The most distinctive residue of this site is a glutamate in a loop near the end of the target chain, with other acids close by in sequence and a pair of leucines just beyond it. A binder here has to satisfy negative charge and greasy surface side by side. The target is a cupin from Natronococcus, a member of a family named for its barrel-shaped fold. Nothing below was measured: the structures and the verdicts on binding are all computed.

Target sequence: MTEPEPRVRRRNEIEYEPVDAADGLEKGVLIDESDGAPNFAIRRFVLEAGAEVPEHTNAVEHEQYVLEGEYTVGIGDEEREVEAGDSLLIPAGTVHWYRNEGEEPGAFLCAVPNGDDEIELLE

Starting binder sequence: GPEEERERLFKKFWKLFEKLAYRLVKVRPGDENDPLKRKVVADYMAEFERALEEKEPRTKKEFRRVYEETFRKVLERYRELKEELEEAARR

Predicted structure:
């Protein structure tokens, strides 16, 4: 059994990709299972000004920390504005969405358990 | 009409729940042939059907609530099942 090696991934090594299910959302995987992390992954998302992420759900929970900006999040029956420094829990199976109606980008960290975290759109 | 809309919402949330139930129990290649896995998913779909029959949702919001409540329950049961199986394997 091979133990994971210590890792530092530099900011410039992160590849950001558009999230197909959304308009204006980009995802960067910071550290995940392919780096030897056995329990969860950390991702950074950029929510461009004007971005709209439609209602969706995931089979696993997400823990998030807002890095930049402010934007609106729908989680189940709640609609909340969040800003840099806020933390969020999105329980597994909970329908949620994002909307950045501001003029500046938002960004958040997202921790997600290893496993199948594929997005399931309601629409 | 209203019955057509209800049927459309039913099919939508049924398919959504089914996809998530399969993702929940999916572990490794070959698991789709596991009789236990198939039985577990069938049980979860039956539970969702009973919840839909009991609550009789009509609006999108009502369907979403039934879906979320039921998924939360089956997730808890699945986590308990996994723990029981892991404990039994250690003995």
């Amino acid at each position: 059994m091979t133990e994971p090696e210590p890792r530092v991934r530099r900011r410039n090594e992160i590849e950001y990709e558009p999230v197909d299910a959304a308009d204006g959302l980009e995802k960067g995987v910071l550290i995940d299972e392919s780096d030897g992390a056995p329990n969860f992954a950390i991702r950074r998302f950029v929510l461009e000004a004007g971005a709209e992420v439609p209602e969706h759900t995931n089979a696993v929970e997400h823990e998030q920390y807002v890095l930049e900006g402010e934007y609106t999040v729908g989680i189940g029956d709640e609609e909340r504005e969040v800003e840099a420094g806020d933390s969020l829990l999105i329980p597994a199976g909970t329908v949620h969405w994002y909307r950045n109606e501001g003029e500046e980008p938002g960004a958040f960290l997202c921790a997600v358990p290893n496993g199948d975290d594929e997005i399931e759109l309601l629409e | 009409g209203p019955e057509e809309e209800r049927e459309r919402l039913f099919k939508k949330f049924w398919k959504l729940f089914e996809k998530l139930a399969y993702r929940l129990v999916k572990v490794r290649p070959g698991d789709e042939n596991d009789p236990l896995k198939r039985k577990v998913v069938a049980d979860y779909m039956a539970e969702f059907e009973r919840a839909l029959e009991e609550k009789e949702p009509r609006t999108k919001k009502e369907f979403r609530r039934v879906y979320e409540e039921t998924f939360r329950k089956v997730l808890e049961r699945y986590r308990e099942l996994k723990e029981e199986l892991e404990e039994a394997a250690r003995r």

The glutamate is target Glu120, flanked by Asp116, Glu118, Leu121 and Leu122. The binder is a 91-residue minibinder of three helices, and it met the target through helices 1 and 3. In the starting model, helix 1 placed Arg23 and Lys19 against the acids and Leu16 and Leu20 against Thr57, Ala59 and Leu122. Helix 3 placed Lys60, Arg64 and Arg65 near target Glu55 and Asp77, while Tyr67, Glu68 and Phe71 lay along the loop from Ala92 to Val95. This design was the first current lead.

## Variant 1: Lys19 and Arg65

The first variant carried K19I + R65K, one replacement on helix 1 and one on helix 3. It was predicted to bind more weakly, and the current lead stayed as it was. Lys19 had rested on target Glu120 and formed a salt bridge with it; Ile19 kept the contact but, having no charge, lost the salt bridge. Lys65 preserved the salt bridge that Arg65 had made with target Asp77. The lost charge pairing may have contributed, though the pair was not separated.

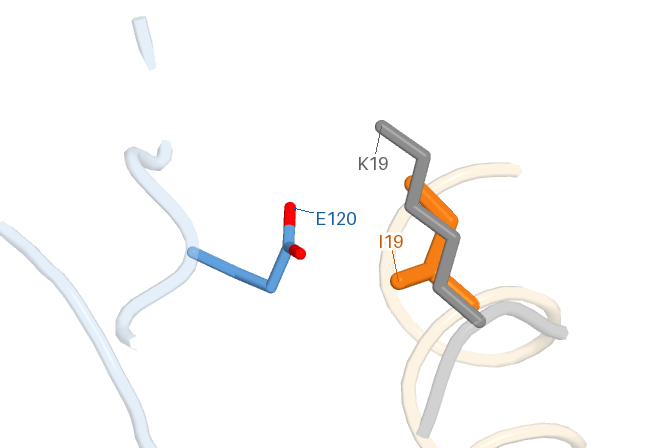
K19I beside target Glu120, with the old side chain in gray, the new one in orange and the target in blue. These views use one predicted model apiece and draw its polar contacts as dashes; the text follows the consensus of the predictions, so the two can differ.

## Variant 2: Glu68 and Arg79

Next came E68G + R79M, both on helix 3. The calculation strongly disfavored this variant, so neither replacement was kept. Glu68 had sat against target Thr94 and hydrogen-bonded to the backbone of Val95, while Arg79 had formed a salt bridge with Glu61. The model found no reliable placement for the variant, so no new contacts can be read. Glycine has no side chain with which to replace Glu68's contacts, a likely part of the problem, but Met79 also gave up a charge.

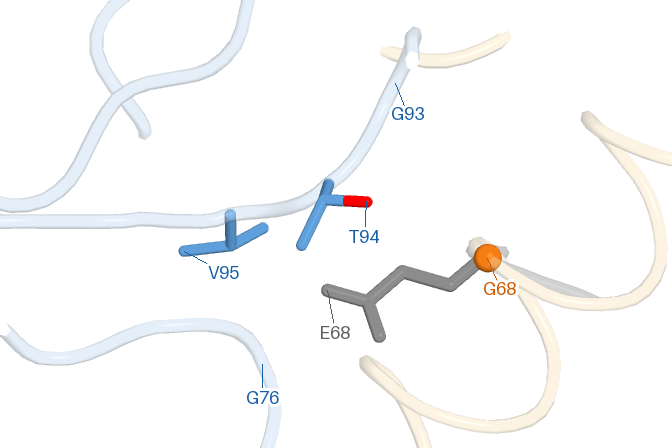
E68G near target Gly76, Gly93, Thr94 and Val95.

## Variant 3: Leu16, Arg23, Lys61 and Arg65

This variant combined L16E + R23T on helix 1 with K61A + R65D on helix 3. It was expected to reduce affinity greatly, and the current lead was unchanged. Leu16 had nestled against target Thr57, Glu120 and Leu122; Arg23 had paired with Asp116, Glu118 and Glu120; Arg65 had paired with Asp77; Lys61 had only grazed Asp77. The new side chains could not be placed with confidence. Removing positive charge and adding negative charge opposite an acidic surface probably hurt, although the share of each replacement is unknown.

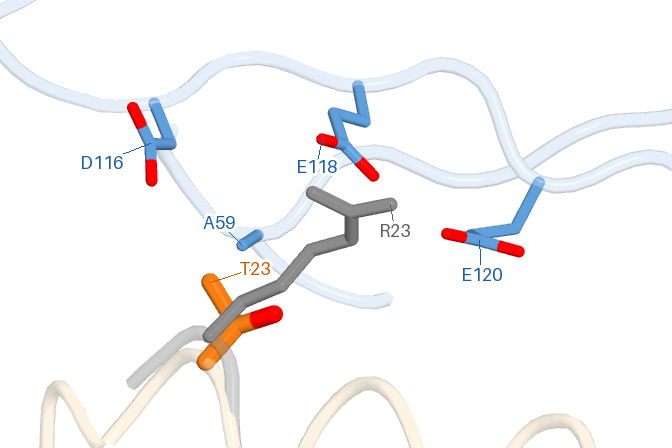
R23T facing target Ala59, Asp116, Glu118 and Glu120.

## Variant 4: Leu16, Leu20, Arg23 and Arg72

Here L16Q + L20K + R23D altered helix 1, and R72S altered helix 3. By the model, the variant was much less likely to bind, and nothing was carried forward. In the lead, Leu16 covered target Thr57, Glu120 and Leu122, Leu20 lay on Ala59, and Arg23 bridged the acids at 116, 118 and 120. Arg72 made only a marginal contact with Thr94. No dependable interface emerged to show what replaced these. Asp23 would have set like charge against like, a plausible cause among several.

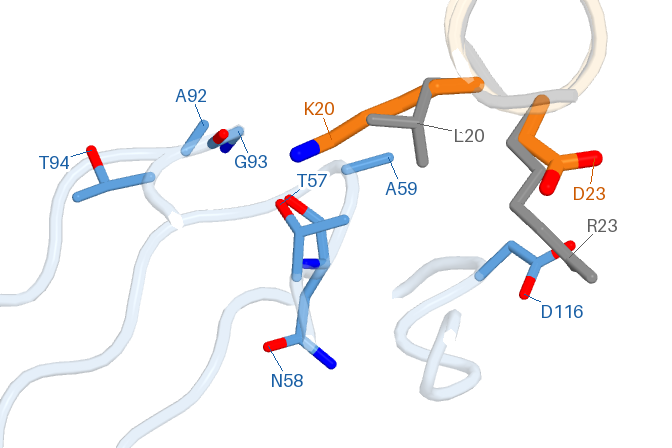
L20K and R23D, laid onto the earlier design's pose, near target Thr57, Asn58, Ala59, Ala92, Gly93, Thr94 and Asp116.

## Variant 5: Arg64 and Phe71

The next variant paired R64F with F71H on helix 3. It was predicted to bind far more weakly, leaving the current lead in place. Arg64 had formed a salt bridge with target Asp77 while lying against Val95, and Phe71 had rested on Ala92 and Gly93. The variant's own interface was too uncertain to interpret. Phenylalanine cannot answer the charge of Asp77, which may explain some of the loss; histidine's smaller, more polar ring may explain some too.

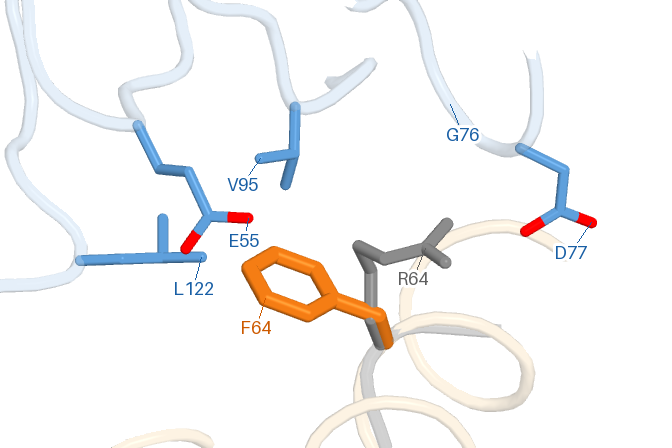
R64F, laid onto the earlier design's pose, near target Glu55, Gly76, Asp77, Val95 and Leu122.

## Variant 6: Lys12 and Arg23

K12Y + R23Y placed two tyrosines on helix 1. The calculation disfavored the variant by a wide margin, and both positions kept their earlier residues. Lys12 had hydrogen-bonded to the backbone of target Leu122 and lain against that residue, while Arg23 had held its salt bridges to Asp116, Glu118 and Glu120. The replacement contacts could not be resolved. Tyrosine is large but uncharged at ordinary pH, so the loss of Arg23's positive charge is a reasonable suspect.

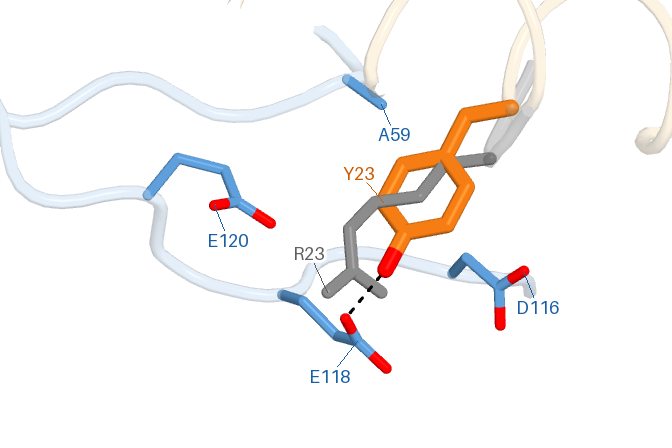
R23Y opposite target Ala59, Asp116, Glu118 and Glu120.

## Variant 7: Lys12, Tyr67, Leu75 and Tyr78

This variant joined K12L on helix 1 to Y67N + L75T + Y78V on helix 3. It was expected to reduce affinity, and the current lead stood. Leu12 moved its contact from target Leu122 to Glu123. Tyr67 had hydrogen-bonded to Thr57 and to the backbone of Gly93 and rested on Gly93 and Val95; Asn67 kept only a faint contact with Gly93. Leu75 lost a marginal touch on Ala92, and position 78 faced no target residue before or after. New contacts from Arg8 to Glu123, Phe13 to Leu122 and Leu20 to Asn58 did not offset the change. The loss of tyrosine's large aromatic ring is the likeliest reason.

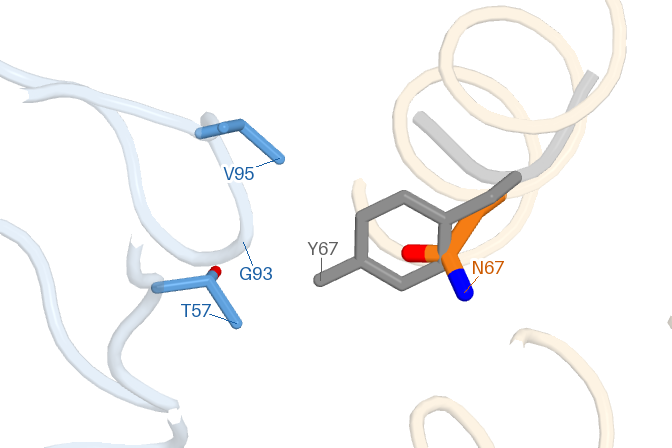
Y67N near target Thr57, Gly93 and Val95.

## Variant 8: Phe13 and Leu20

F13L + L20P changed two nonpolar residues of helix 1. By the model, the variant was far less likely to bind, and neither replacement was retained. Phe13 had made slight contact with target Leu122, and Leu20 had covered Ala59. No trustworthy new arrangement was found. Proline disrupts helices, so Pro20 probably disturbed helix 1 itself, though F13L was never tested apart from it.

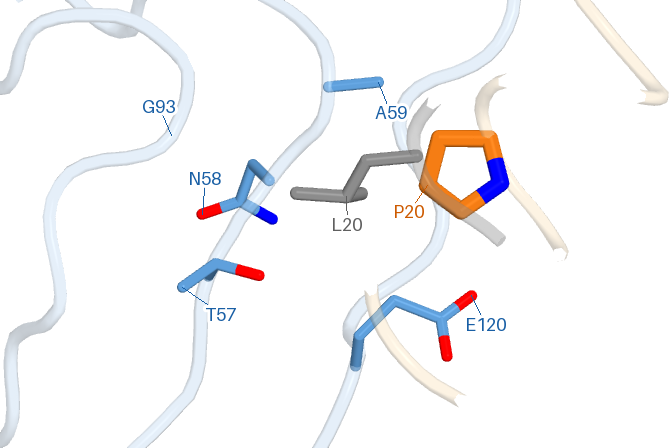
L20P near target Thr57, Asn58, Ala59, Gly93 and Glu120.

## Variant 9: Lys11, Arg23, Ala46 and Arg64

Four replacements came together: K11E + R23K on helix 1, A46E on helix 2 and R64K on helix 3. The variant was predicted to bind about as tightly as the current lead, which was therefore kept. Lys23 held its salt bridges to target Asp116 and Glu120, lost the one to Glu118 and gained contact with Ala59. Lys64 exchanged Arg64's salt bridge to Asp77 for one to Glu55, hydrogen-bonded to the backbone of Gly76 and stayed against Val95. Positions 11 and 46 had no target contact in either design. Positive charge survived at 23 and 64, which may be why little changed.

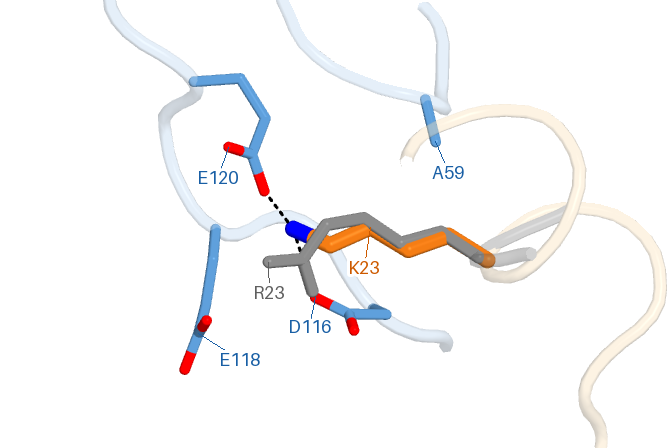
R23K facing target Ala59, Asp116, Glu118 and Glu120.

## Variant 10: Lys26, Tyr67, Glu68 and Leu75

K26S on helix 1 was combined with Y67S + E68H + L75Q on helix 3. This variant was expected to reduce affinity greatly, and the current lead remained. Tyr67's hydrogen bonds to target Thr57 and the Gly93 backbone were at stake, as were Glu68's contact with Thr94 and hydrogen bond to the Val95 backbone. Lys26 and Leu75 had made only marginal contacts, with Asp116 and Ala92. The new contacts could not be determined. Serine is much smaller than tyrosine and has no ring to cover Gly93, a probable but not isolated cause.

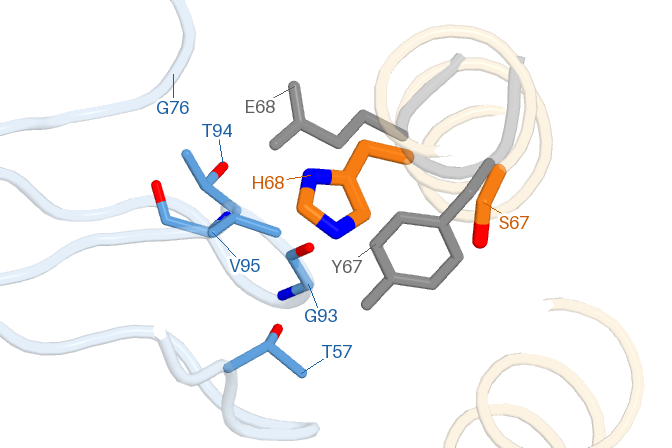
E68H and Y67S, laid onto the earlier design's pose, near target Thr57, Gly76, Gly93, Thr94 and Val95.

## Variant 11: Lys12, Lys19, Val27 and Tyr78

This variant carried K12L + K19T + V27F on helix 1 and Y78L on helix 3. It was predicted to bind more tightly, and all four replacements entered the current lead. Leu12 gave up Lys12's hydrogen bond to the backbone of target Leu122 but lay against Leu122 and Glu123. Thr19 stayed on Glu120 without the former salt bridge, so losing that bridge need not be costly in every setting. Phe27 and Leu78 had no steady target contact. Elsewhere, Phe13 and Lys60 settled on Leu122, and Arg23 hydrogen-bonded to the backbone of Glu118. Greater nonpolar cover over Leu122 may have helped, but the four replacements were never separated.

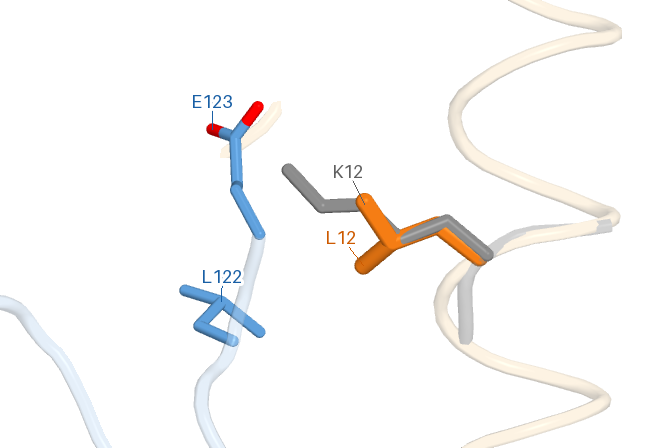
K12L beside target Leu122 and Glu123.

## Variant 12: Arg28 and Ala42

R28Y, in the loop after helix 1, was joined by A42E on helix 2. The calculation favored this variant over the current lead, and both replacements were carried forward. Neither position touched the target before or after, so direct contacts do not explain the result. Other binder residues did gain contacts: Arg23 and Leu24 with target Ala59, and Phe27 with Val60. How the two replacements led to these gains, if they did, is unclear.

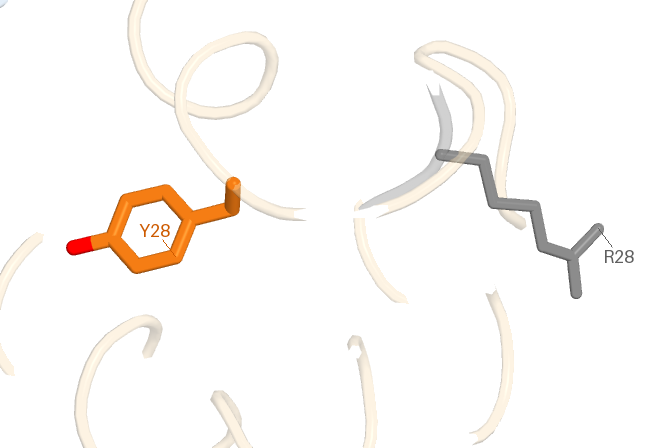
R28Y, with the old binder laid onto the new pose; no target residue lies close enough to be drawn.

## Variant 13: Leu12 and Phe27

Two helix 1 positions changed in L12F + F27Q. The variant was predicted to bind far more weakly, so Leu12 and Phe27 stayed in the lead. Phe12 kept the contact with target Leu122. Phe27 had spread over Val60, Pro113, Asn114, Gly115 and Asp116, whereas Gln27 reached only Val60. Leu20 also lost Glu120, Leu24 lost Ala59 and Arg64 lost Gly76, while Glu68 gained contact with Val95. Glutamine lacks phenylalanine's nonpolar ring, which probably accounts for much of the lost cover.

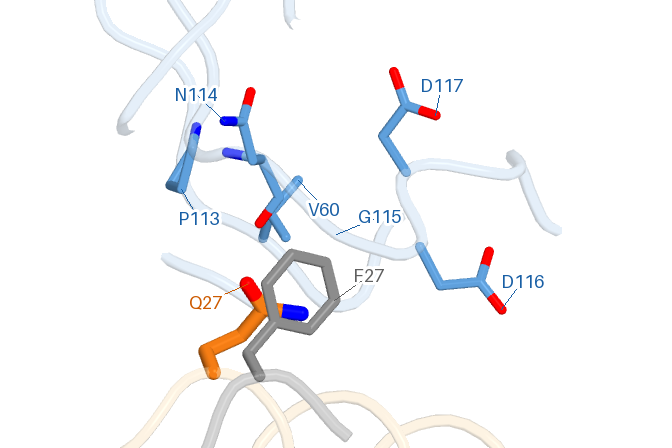
F27Q near target Val60, Pro113, Asn114, Gly115, Asp116 and Asp117.

## Variant 14: Leu12, Lys60, Arg64 and Phe71

L12H on helix 1 accompanied K60R + R64Y + F71Y on helix 3. By the model, this variant was much less likely to bind, and the current lead was retained. Leu12 had rested on target Leu122. Lys60 had paired with Glu55, hydrogen-bonded to the backbone of Leu122 and lain against that leucine. Arg64 had paired with Asp77 beside Gly76 and Val95, and Phe71 had covered Ala92 and Gly93. No reliable new interface could be drawn. Arg60 kept its positive charge but Tyr64 did not, making the loss at 64 one plausible reason.

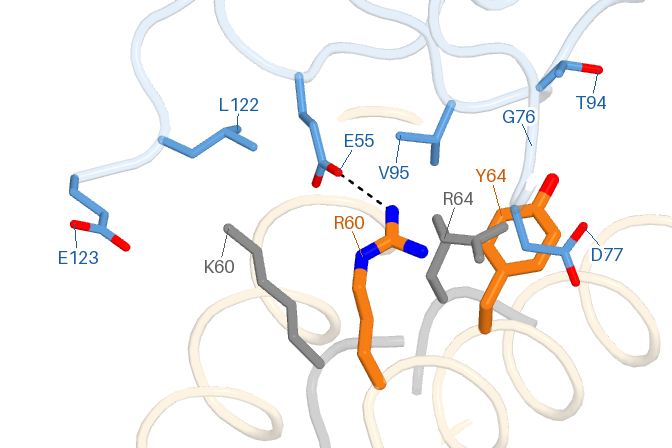
R64Y and K60R near target Glu55, Gly76, Asp77, Thr94, Val95, Leu122 and Glu123.

## Variant 15: Arg23, Tyr44, Ala46 and Arg64

The next variant held R23K on helix 1, Y44F + A46E on helix 2 and R64I on helix 3. It was expected to reduce affinity, and none of its replacements was kept. Lys23 retained most of Arg23's contacts, losing only the salt bridge to target Glu118. Ile64 lay against Val95 and Leu122 but lost the salt bridge to Asp77 and the contact with Gly76. Leu20 lost Thr57 and Glu120, and Leu24 lost Ala59; positions 44 and 46 never met the target. R23K and A46E had appeared together earlier, with Lys64, at little predicted cost, so uncharged Ile64 is the stronger suspect.

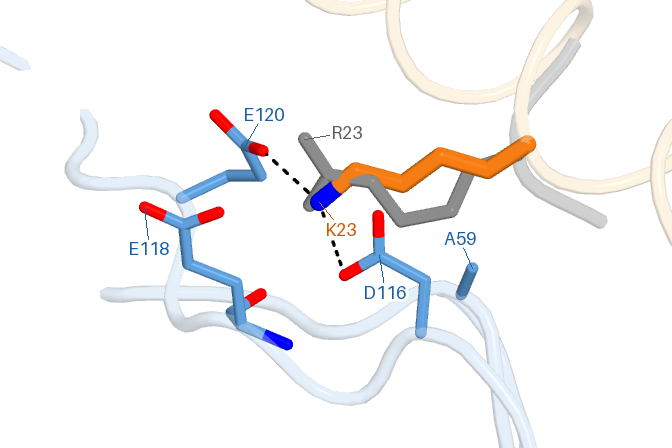
R23K in the later lead, near target Ala59, Asp116, Glu118 and Glu120.

## Variant 16: Leu12, Leu24, Leu75 and Ala88

L12K + L24N changed helix 1, and L75N + A88E changed helix 3. The calculation strongly disfavored the variant, and the current lead stood. Leu12 had covered target Leu122, Leu24 had covered Ala59 and Leu75 had covered Ala92; Ala88 had no target contact. The variant's contacts could not be resolved. Swapping three nonpolar side chains for polar or charged ones probably weakened the greasy part of the interface. Lysine at 12 had been present in the starting design, so it is unlikely to be the whole explanation.

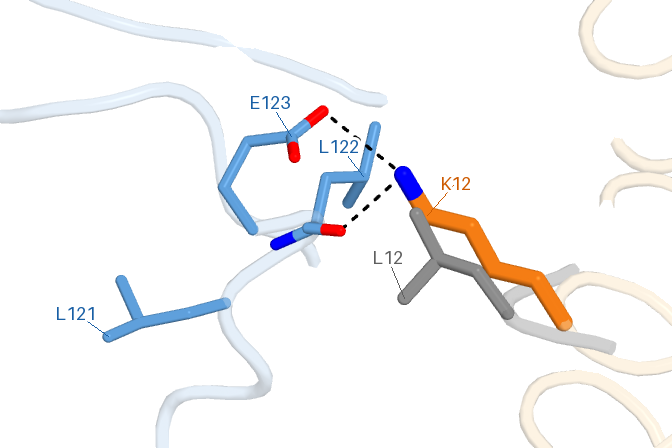
L12K near target Leu121, Leu122 and Glu123.

## The best design

The lead formed by R28Y + A42E was the overall best. It differed from the start by K12L + K19T + V27F + R28Y + A42E + Y78L and was predicted to bind far more tightly than the starting design.

Final binder sequence: GPEEERERLFKLFWKLFETLAYRLVKFYPGDENDPLKRKVVEDYMAEFERALEEKEPRTKKEFRRVYEETFRKVLERLRELKEELEEAARR

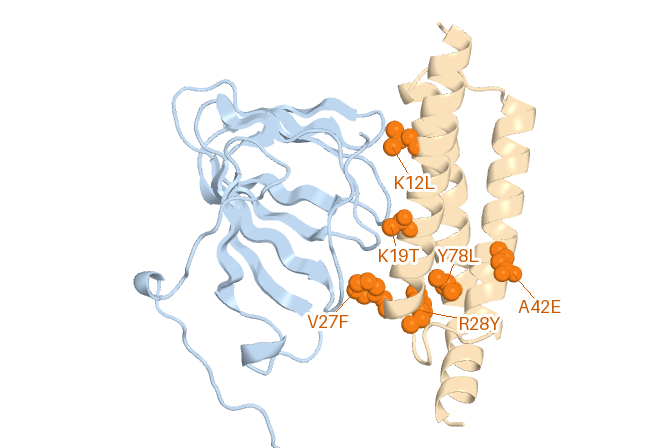
The whole final complex, with the target in pale blue, the binder in pale orange and the side chains that differ from the start as orange spheres.

## What this target wants from a binder

The predictions favor positive charge where the binder meets the target's acids. Position 23 faces Asp116, Glu118 and Glu120: arginine served there throughout, lysine was tolerated in one combination, and threonine, aspartate and tyrosine appeared only in variants predicted to be much weaker. Position 64, near Asp77, followed a similar pattern, with lysine tolerated and phenylalanine, tyrosine and isoleucine all found in weaker variants. Charge was not needed everywhere, since Thr19 sat in the best design without Lys19's salt bridge to Glu120.

Between the charges, the predictions favor nonpolar side chains. Leu12, Phe13 and Leu16 cover target Leu122, Leu20 and Leu24 cover Ala59, and Phe27 reaches from Val60 to Asp116. Polar replacements at 16, 20, 24 and 27 came only in variants predicted to be much weaker, and proline at 20 is best avoided within the helix.

On helix 3, the predictions favor keeping Tyr67, Glu68 and Phe71 along target Ala92 to Val95, with Leu75 on Ala92. Every replacement tried at these positions came in a weaker variant, but always alongside others, so their separate importance remains uncertain. The gain that came with R28Y + A42E is a further caution: positions away from the target can matter in the calculation for reasons its contacts do not show.